Interviewer: The target is phosphoribosyl-AMP cyclohydrolase from Candidatus Altarchaeales: MDNFDLYTVISQDYKTNEILMVAYANDEAVIKTFETGKVHYFSTSRKQLWLKGETSGHFQYVKEMDIDCDGDTILYKIEQKGAACHTGNRSCFFRRIEK

The starting nanobody is: QVQLVESGGGSVQAGGSLRLSCAASGNVSSIALLGWFRQAPGKEREGVAALRKSNGNTYYADSVKGRFTVSLDNAKNTVYLQMNSLKPEDTALYYCAARILDSRRSPLSESGYYYWGQGTQVTVSA

Predicted starting complex, target first:
């Protein structure tokens, strides 16, 4: 089945509006997120479905799911348990580019 | 959760008409597109017609354009496929499907259609 590649997914804290992370999803990941309320991504390095928090317990619970005007980028507004980043930071965007 | 139930299949001679129905129930407000797909024996399932709920736009495979019409009765949450000028090549198991995501994917691509009915058989004899 011919298909475009992966959706880009932006996950944002539903209370604070903090951008927590950016990842990718295929159709299966989006549907599992919709059905379970827990965010799933598609790991490009492992080429497989990824339930966020499965190992760490740092699940992301979906409050809203939005898709952009071009239909290829998805915004999840989420309740983030613990850290979103594998580094232990709440957000993966913790390093400032100085100007 | 969305449930889809097709009806209206049957046997008809070439040149005849049939109308398929697909009743949607459950979380119907989540549906972005409704599509009709078909699978003939030994062939891949193919998109036939689709309807985007937000604006009512319709999409058709070239093989059925001008002969088939998809429509939606919002009050009944029922999508229809009116099939006219039927040909033996239209013989297939016809499926109704729903997509929750109004993505860039073609409305006739089965990719992204997650909820499916069990299908209704259409047989067109020469």

Designer: All structures and binding effects here are computed predictions, not laboratory measurements.

Interviewer: Numbering each chain sequentially, what do the binder mutations leucine 33 to valine and leucine 101 to isoleucine do?

Designer: Predicted binding is weaker, so the start remains the running best. Leu33 in CDR1 has no stable target contact, while Leu101 in CDR3 rests against target Tyr7 and Ile67. The variant cannot be placed reliably, and either mutation could be responsible.

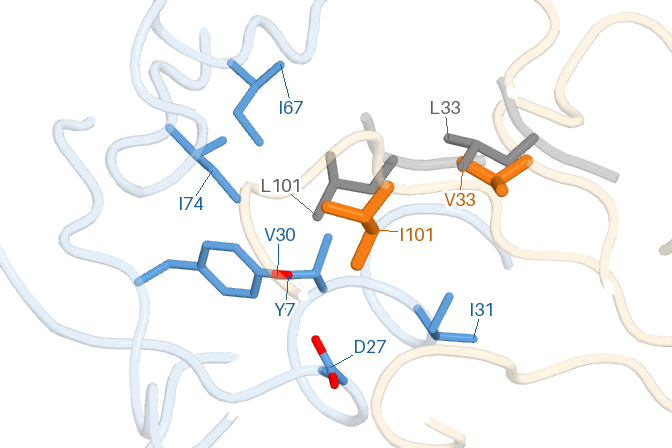
Leucine 33 to valine and leucine 101 to isoleucine, old side chains gray and new orange, with target residues including Tyr7 and Ile67 in blue. Only one of the repeated predictions is pictured each time, with dashes for its possible hydrogen bonds; a bond that most other predictions lack is treated as absent in the text.

Interviewer: What about alanine 32 to proline with arginine 105 to lysine?

Designer: Predicted affinity is about the same, and neither is kept. Position 32 in CDR1 makes no lasting contact. In CDR3, lysine preserves the positive charge and the salt bridge to target Asp27, but lacks arginine's hydrogen bonds to target Tyr7 and the Phe4 backbone.

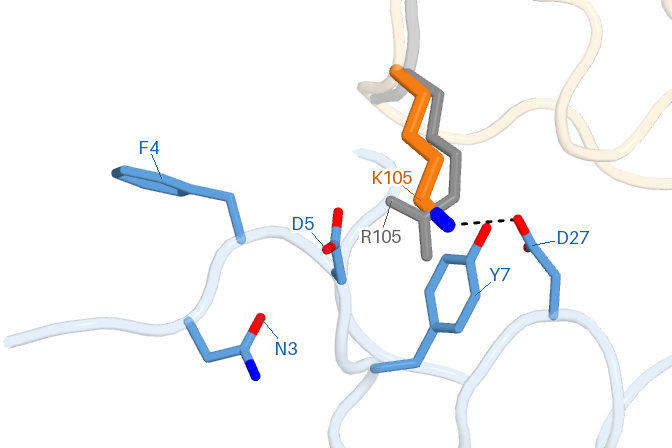
Arginine 105 to lysine, with target Phe4, Asp5, Tyr7 and Asp27.

Interviewer: And alanine 32 to proline with leucine 33 to isoleucine?

Designer: The modelled interaction gets much stronger, making this the running best. Neither residue steadily touches the target, but binder Tyr114 gains contact with target Phe34 and a hydrogen bond to Glu35, while some contacts elsewhere disappear. Rigid proline and branched isoleucine may reshape the support for CDR3, though neither can be credited alone.

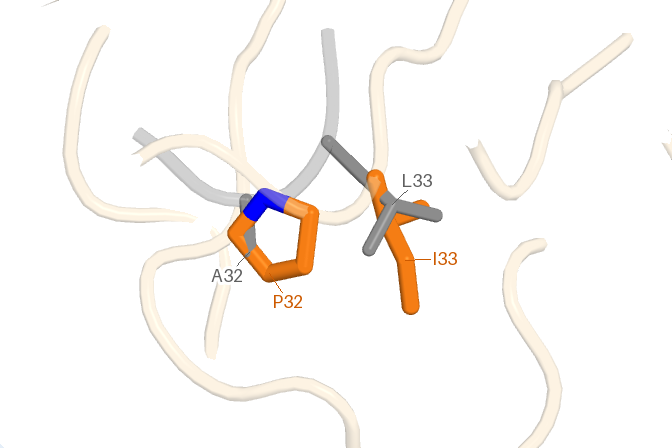
Alanine 32 to proline and leucine 33 to isoleucine, with no target residue near enough to show.

Interviewer: From there, what does serine 103 to asparagine do?

Designer: It is expected to reduce affinity sharply. Ser103 in CDR3 touches and hydrogen-bonds to Tyr7 on a target strand. Asparagine does too, but neighboring binder Arg104 loses its contact with target Phe4 and its backbone hydrogen bond to Gly71. The larger side chain may displace the loop.

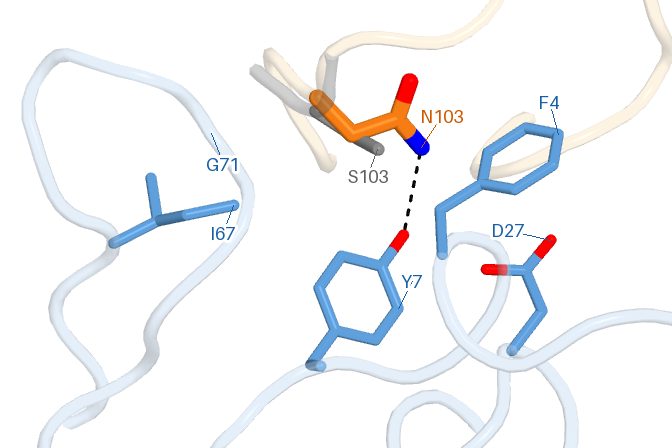
Serine 103 to asparagine, with target Phe4, Tyr7 and Gly71.

Interviewer: How about serine 103 to lysine?

Designer: Predicted affinity is far lower, and no dependable binding arrangement emerges. A long, charged side chain probably fits poorly where serine's hydroxyl meets target Tyr7.

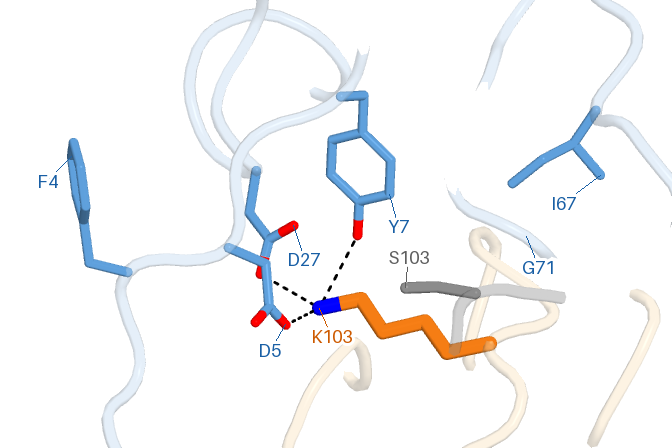
Serine 103 to lysine, with target Phe4, Tyr7 and Asp27.

Interviewer: Proline 32 to leucine together with serine 103 to threonine?

Designer: The pair is predicted to be very harmful, leaving the binder's placement uncertain. Threonine retains a hydroxyl, but its extra methyl could crowd target Tyr7. Losing proline could also loosen CDR1.

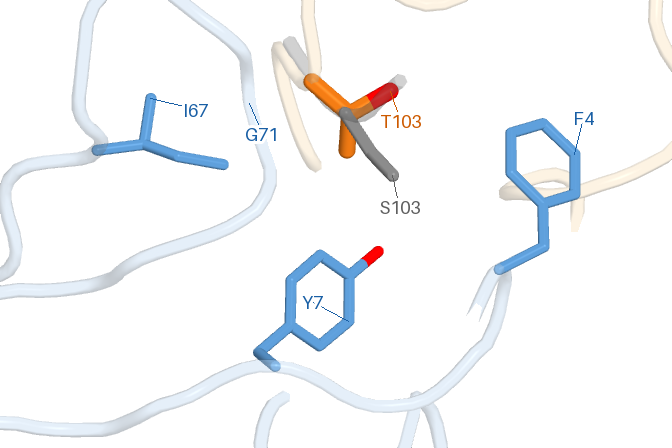
Serine 103 to threonine, with target Tyr7, Ile67 and Gly71.

Interviewer: What happens with serine 103 to leucine?

Designer: Predicted binding is much weaker. Leucine still touches target Tyr7, but its hydrocarbon side chain cannot supply the hydrogen bond. Binder Leu101 also loses contact with target Tyr7 and Val30, suggesting that the bulk disturbs nearby packing.

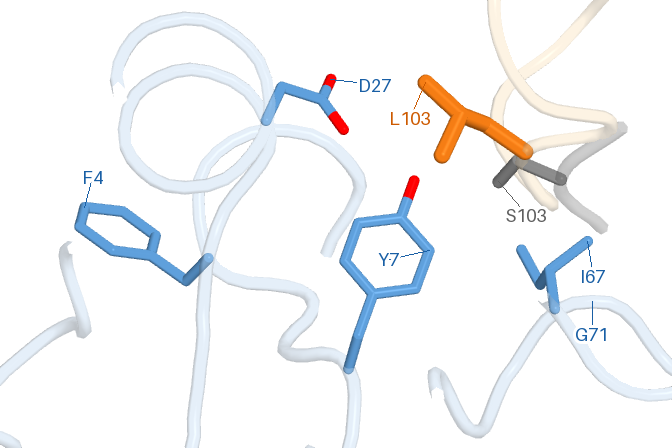
Serine 103 to leucine, with target Phe4, Tyr7 and Ile67.

Interviewer: And isoleucine 100 to valine?

Designer: The modelled interaction gets far weaker. Ile100 in CDR3 leans on Phe34 of a target helix. The shorter valine may not reach that ring, but the variant's structure is too uncertain to tell.

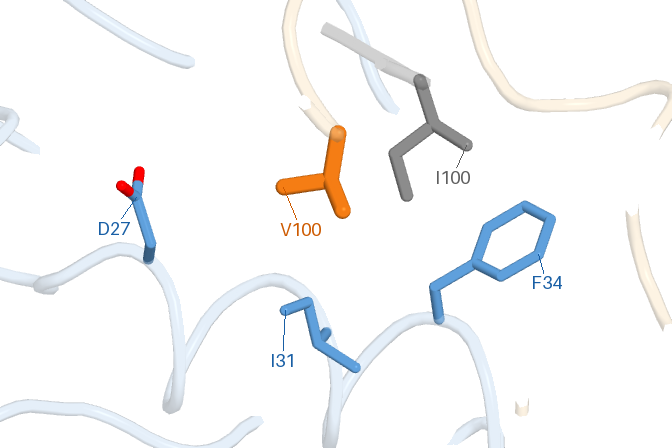
Isoleucine 100 to valine, with target Ile31 and Phe34.

Interviewer: What of aspartate 102 to proline plus tyrosine 114 to glutamate?

Designer: They are expected to reduce affinity greatly, and no reliable complex results. Binder Asp102 only grazes the target, whereas Tyr114, also in CDR3, lies against target Ile31, Phe34 and Glu35. Glutamate removes the ring and might repel Glu35, while proline could distort the loop.

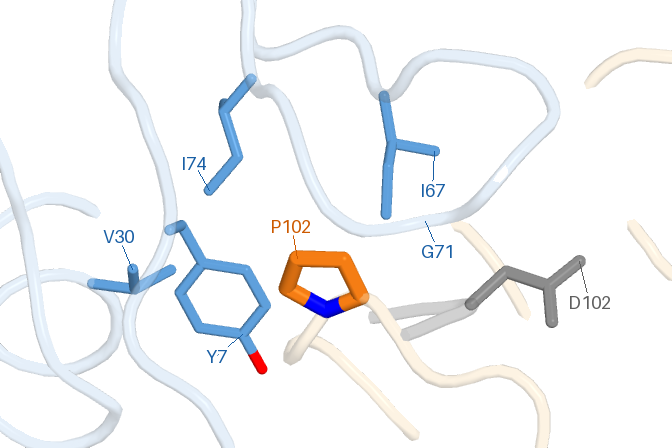
Aspartate 102 to proline, with target Tyr7, Ile67 and Gly71.

Interviewer: Isoleucine 100 to leucine with serine 111 to lysine?

Designer: Predicted affinity is lower. Leucine maintains contact with target Phe34. In CDR3, Lys111 touches target Asp27 but loses serine's hydrogen bond and forms no salt bridge despite the opposite charges. That loss may matter, as may leucine's different shape.

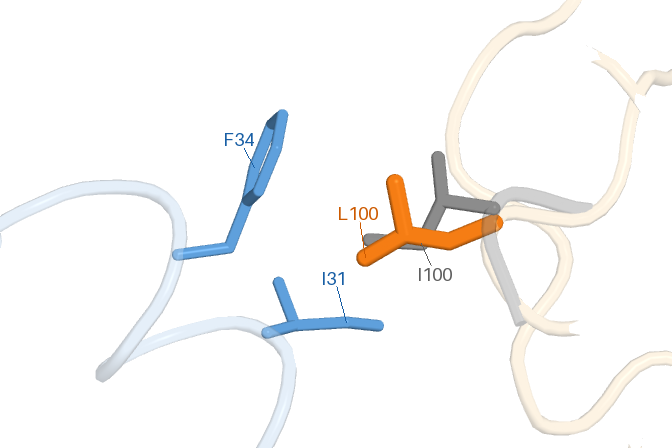
Isoleucine 100 to leucine, with target Ile31 and Phe34.

Interviewer: How does leucine 101 to valine fare?

Designer: It is expected to enhance affinity, and joins Pro32 and Ile33 in the running best. Leucine touches target Tyr7, Val30 and Ile67, while valine keeps only Ile67, so contacts alone do not explain the gain. Perhaps a compact hydrophobic side chain lets the loop settle more comfortably.

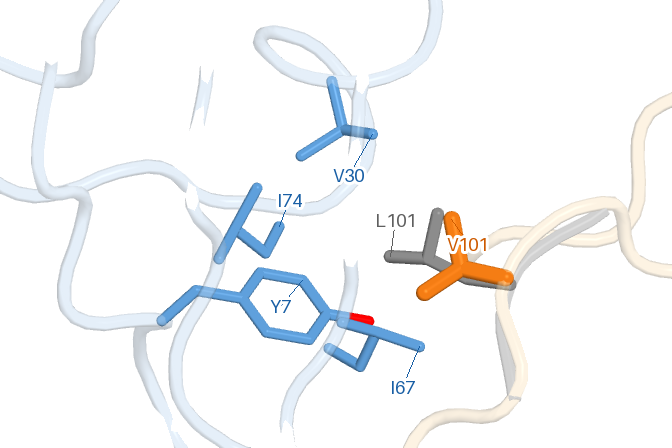
Leucine 101 to valine, with target Tyr7, Val30 and Ile67.

Interviewer: And tyrosine 114 to histidine?

Designer: Predicted binding is far weaker. Histidine stays against target Phe34 and Glu35, but loses the Ile31 contact and the hydrogen bond to Glu35. Its smaller ring seems unable to span this face of the helix.

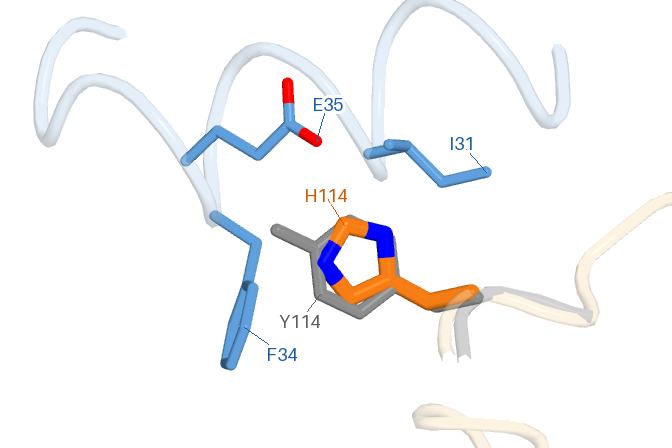
Tyrosine 114 to histidine, with target Ile31, Phe34 and Glu35.

Interviewer: What about serine 103 to glycine?

Designer: That is predicted to be very harmful. Glycine only brushes target Tyr7, without the hydrogen bond, and binder Arg104 loses contact with target Phe4. Since larger replacements also fare badly, serine probably offers a useful combination of small size and a hydroxyl.

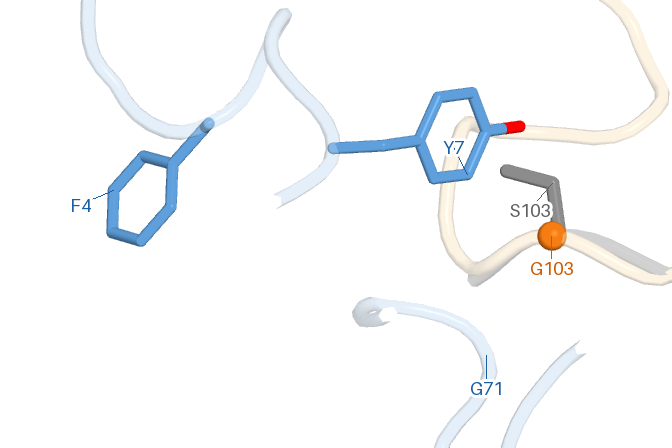
Serine 103 to glycine, with target Phe4, Tyr7 and Gly71.

Interviewer: Isoleucine 33 to leucine alongside valine 101 to leucine?

Designer: Predicted affinity is much lower. Leu101 touches target Val30 as well as Ile67, and position 33 still has no steady contact, yet binder Tyr114 loses its hydrogen bond to target Glu35. Only Pro32 distinguishes this variant from the start, so proline alone appears insufficient to establish that bond.

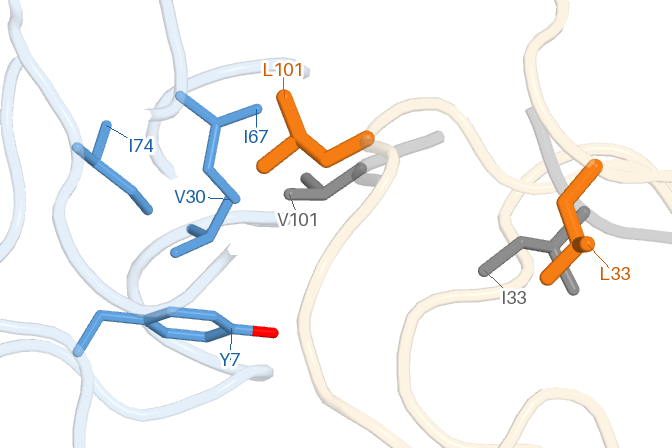
Isoleucine 33 to leucine and valine 101 to leucine, with target Val30 and Ile67.

Interviewer: What does arginine 104 to threonine do?

Designer: The modelled interaction gets much weaker. Arginine forms salt bridges with Asp2 and Asp72 in the target's loops, lies against Phe4 and shares a backbone hydrogen bond with Gly71. Threonine trades all this for a hydrogen bond to the target Asp70 backbone. Short and neutral, it seems poorly suited to this acidic patch.

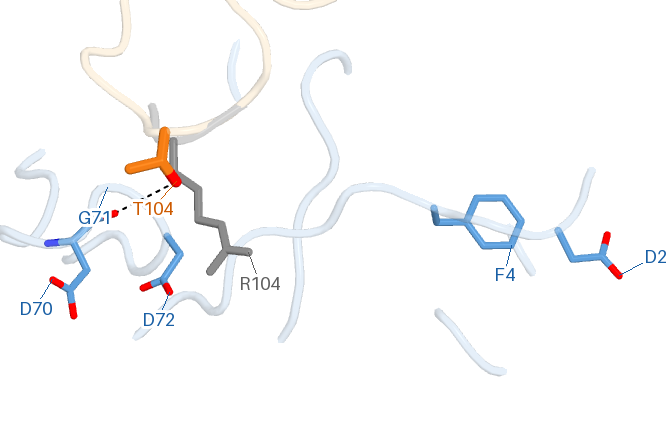
Arginine 104 to threonine, with target Asp2, Phe4, Asp70, Gly71 and Asp72.

Interviewer: And arginine 105 to valine?

Designer: It is expected to reduce affinity. Valine touches target Tyr7 but gives up the salt bridge to Asp27 and hydrogen bonds to the Phe4 and Asp5 backbones. Positive charge probably matters here, given that the earlier variant containing lysine is predicted to be harmless.

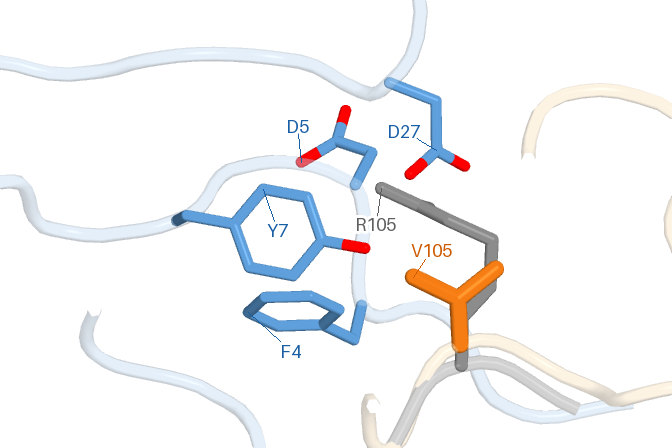
Arginine 105 to valine, with target Phe4, Asp5, Tyr7 and Asp27.

Interviewer: Proline 32 to alanine with valine 101 to isoleucine?

Designer: Predicted binding is much weaker. Position 101 moves from target Ile67 to Tyr7, Val30 and Ile31, while binder Ser111 and Tyr114 lose their hydrogen bonds to target Asp27 and Glu35. CDR3 seems to shift, and either mutation could cause that.

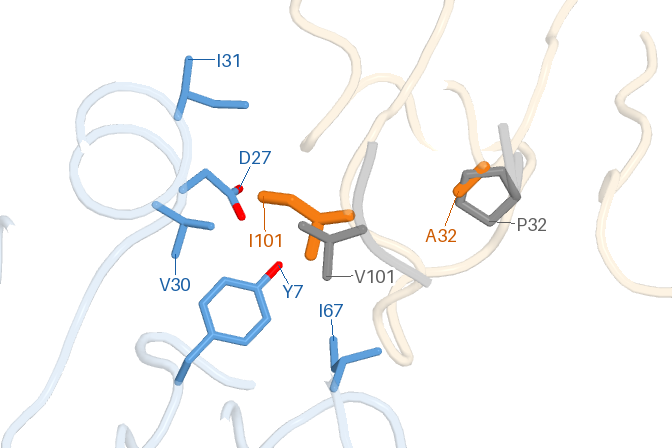
Proline 32 to alanine and valine 101 to isoleucine, with target Tyr7, Val30, Ile31 and Ile67.

Interviewer: How about isoleucine 100 to tyrosine?

Designer: Predicted affinity is far lower, with no trustworthy placement on the target. Tyrosine may be too bulky beside target Phe34. Together with the valine result, this suggests a narrow tolerance for size.

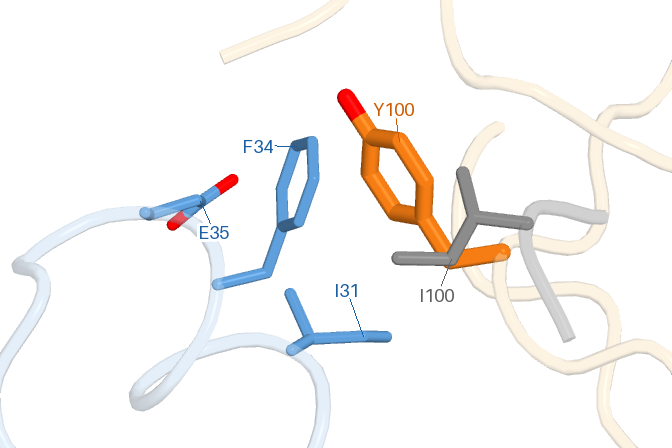
Isoleucine 100 to tyrosine, with target Ile31, Phe34 and Glu35.

Interviewer: And serine 106 to leucine with serine 111 to tyrosine?

Designer: The combination is predicted to be very harmful, and its contacts cannot be read reliably. Ser106 in CDR3 has no consistent target partner, while Ser111 hydrogen-bonds to target Asp27. A large ring could disrupt that bond, though leucine may contribute too.

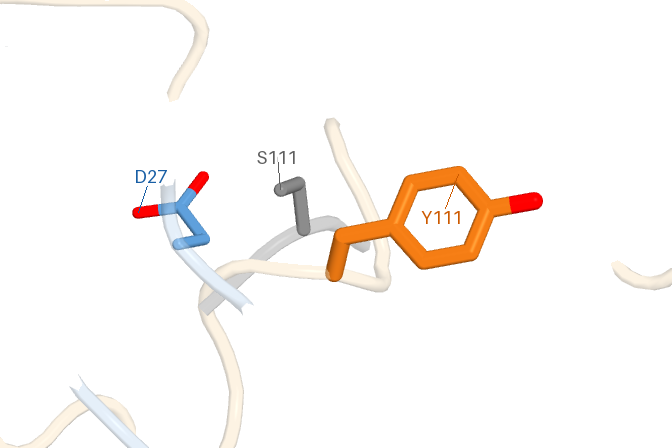
Serine 111 to tyrosine, with target Asp27.

Interviewer: Which design is best overall?

Designer: The one combining alanine 32 to proline, leucine 33 to isoleucine and leucine 101 to valine. Its predicted binding is much stronger than the start's, with a confidently modelled interface.

Its sequence is: QVQLVESGGGSVQAGGSLRLSCAASGNVSSIPILGWFRQAPGKEREGVAALRKSNGNTYYADSVKGRFTVSLDNAKNTVYLQMNSLKPEDTALYYCAARIVDSRRSPLSESGYYYWGQGTQVTVSA

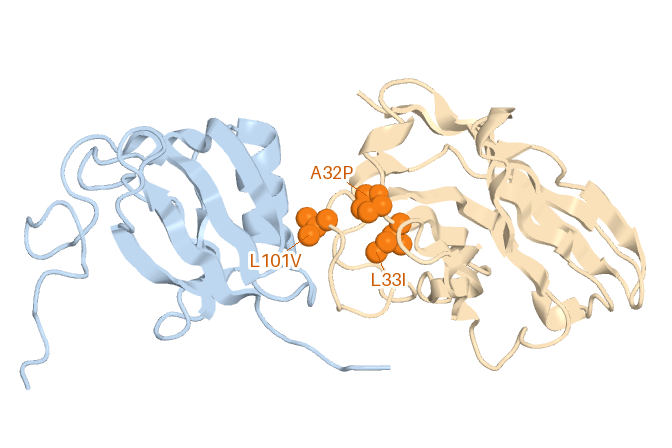
The whole final complex, target pale blue and binder pale orange, with side chains that differ from the start as orange spheres.

Interviewer: What does this target want from a binder?

Designer: The predictions favor an interface carried by CDR3. Arginine at binder position 104 pairs with target Asp2 and Asp72, and a positive side chain at 105 pairs with Asp27. Small serines at 103 and 111 hydrogen-bond to target Tyr7 and Asp27. For hydrophobic packing, the predictions favor isoleucine at 100 against target Phe34 and compact valine at 101 against Ile67, with tyrosine at 114 covering the helix and bonding to Glu35. Binder Pro32 and Ile33 together appear to help indirectly.

They argue against replacing Ser103, shrinking or enlarging Ile100, removing the charge at 104 or 105, and shortening Tyr114. Bulk at 111 also looks unfavorable, although that evidence comes only from paired mutations.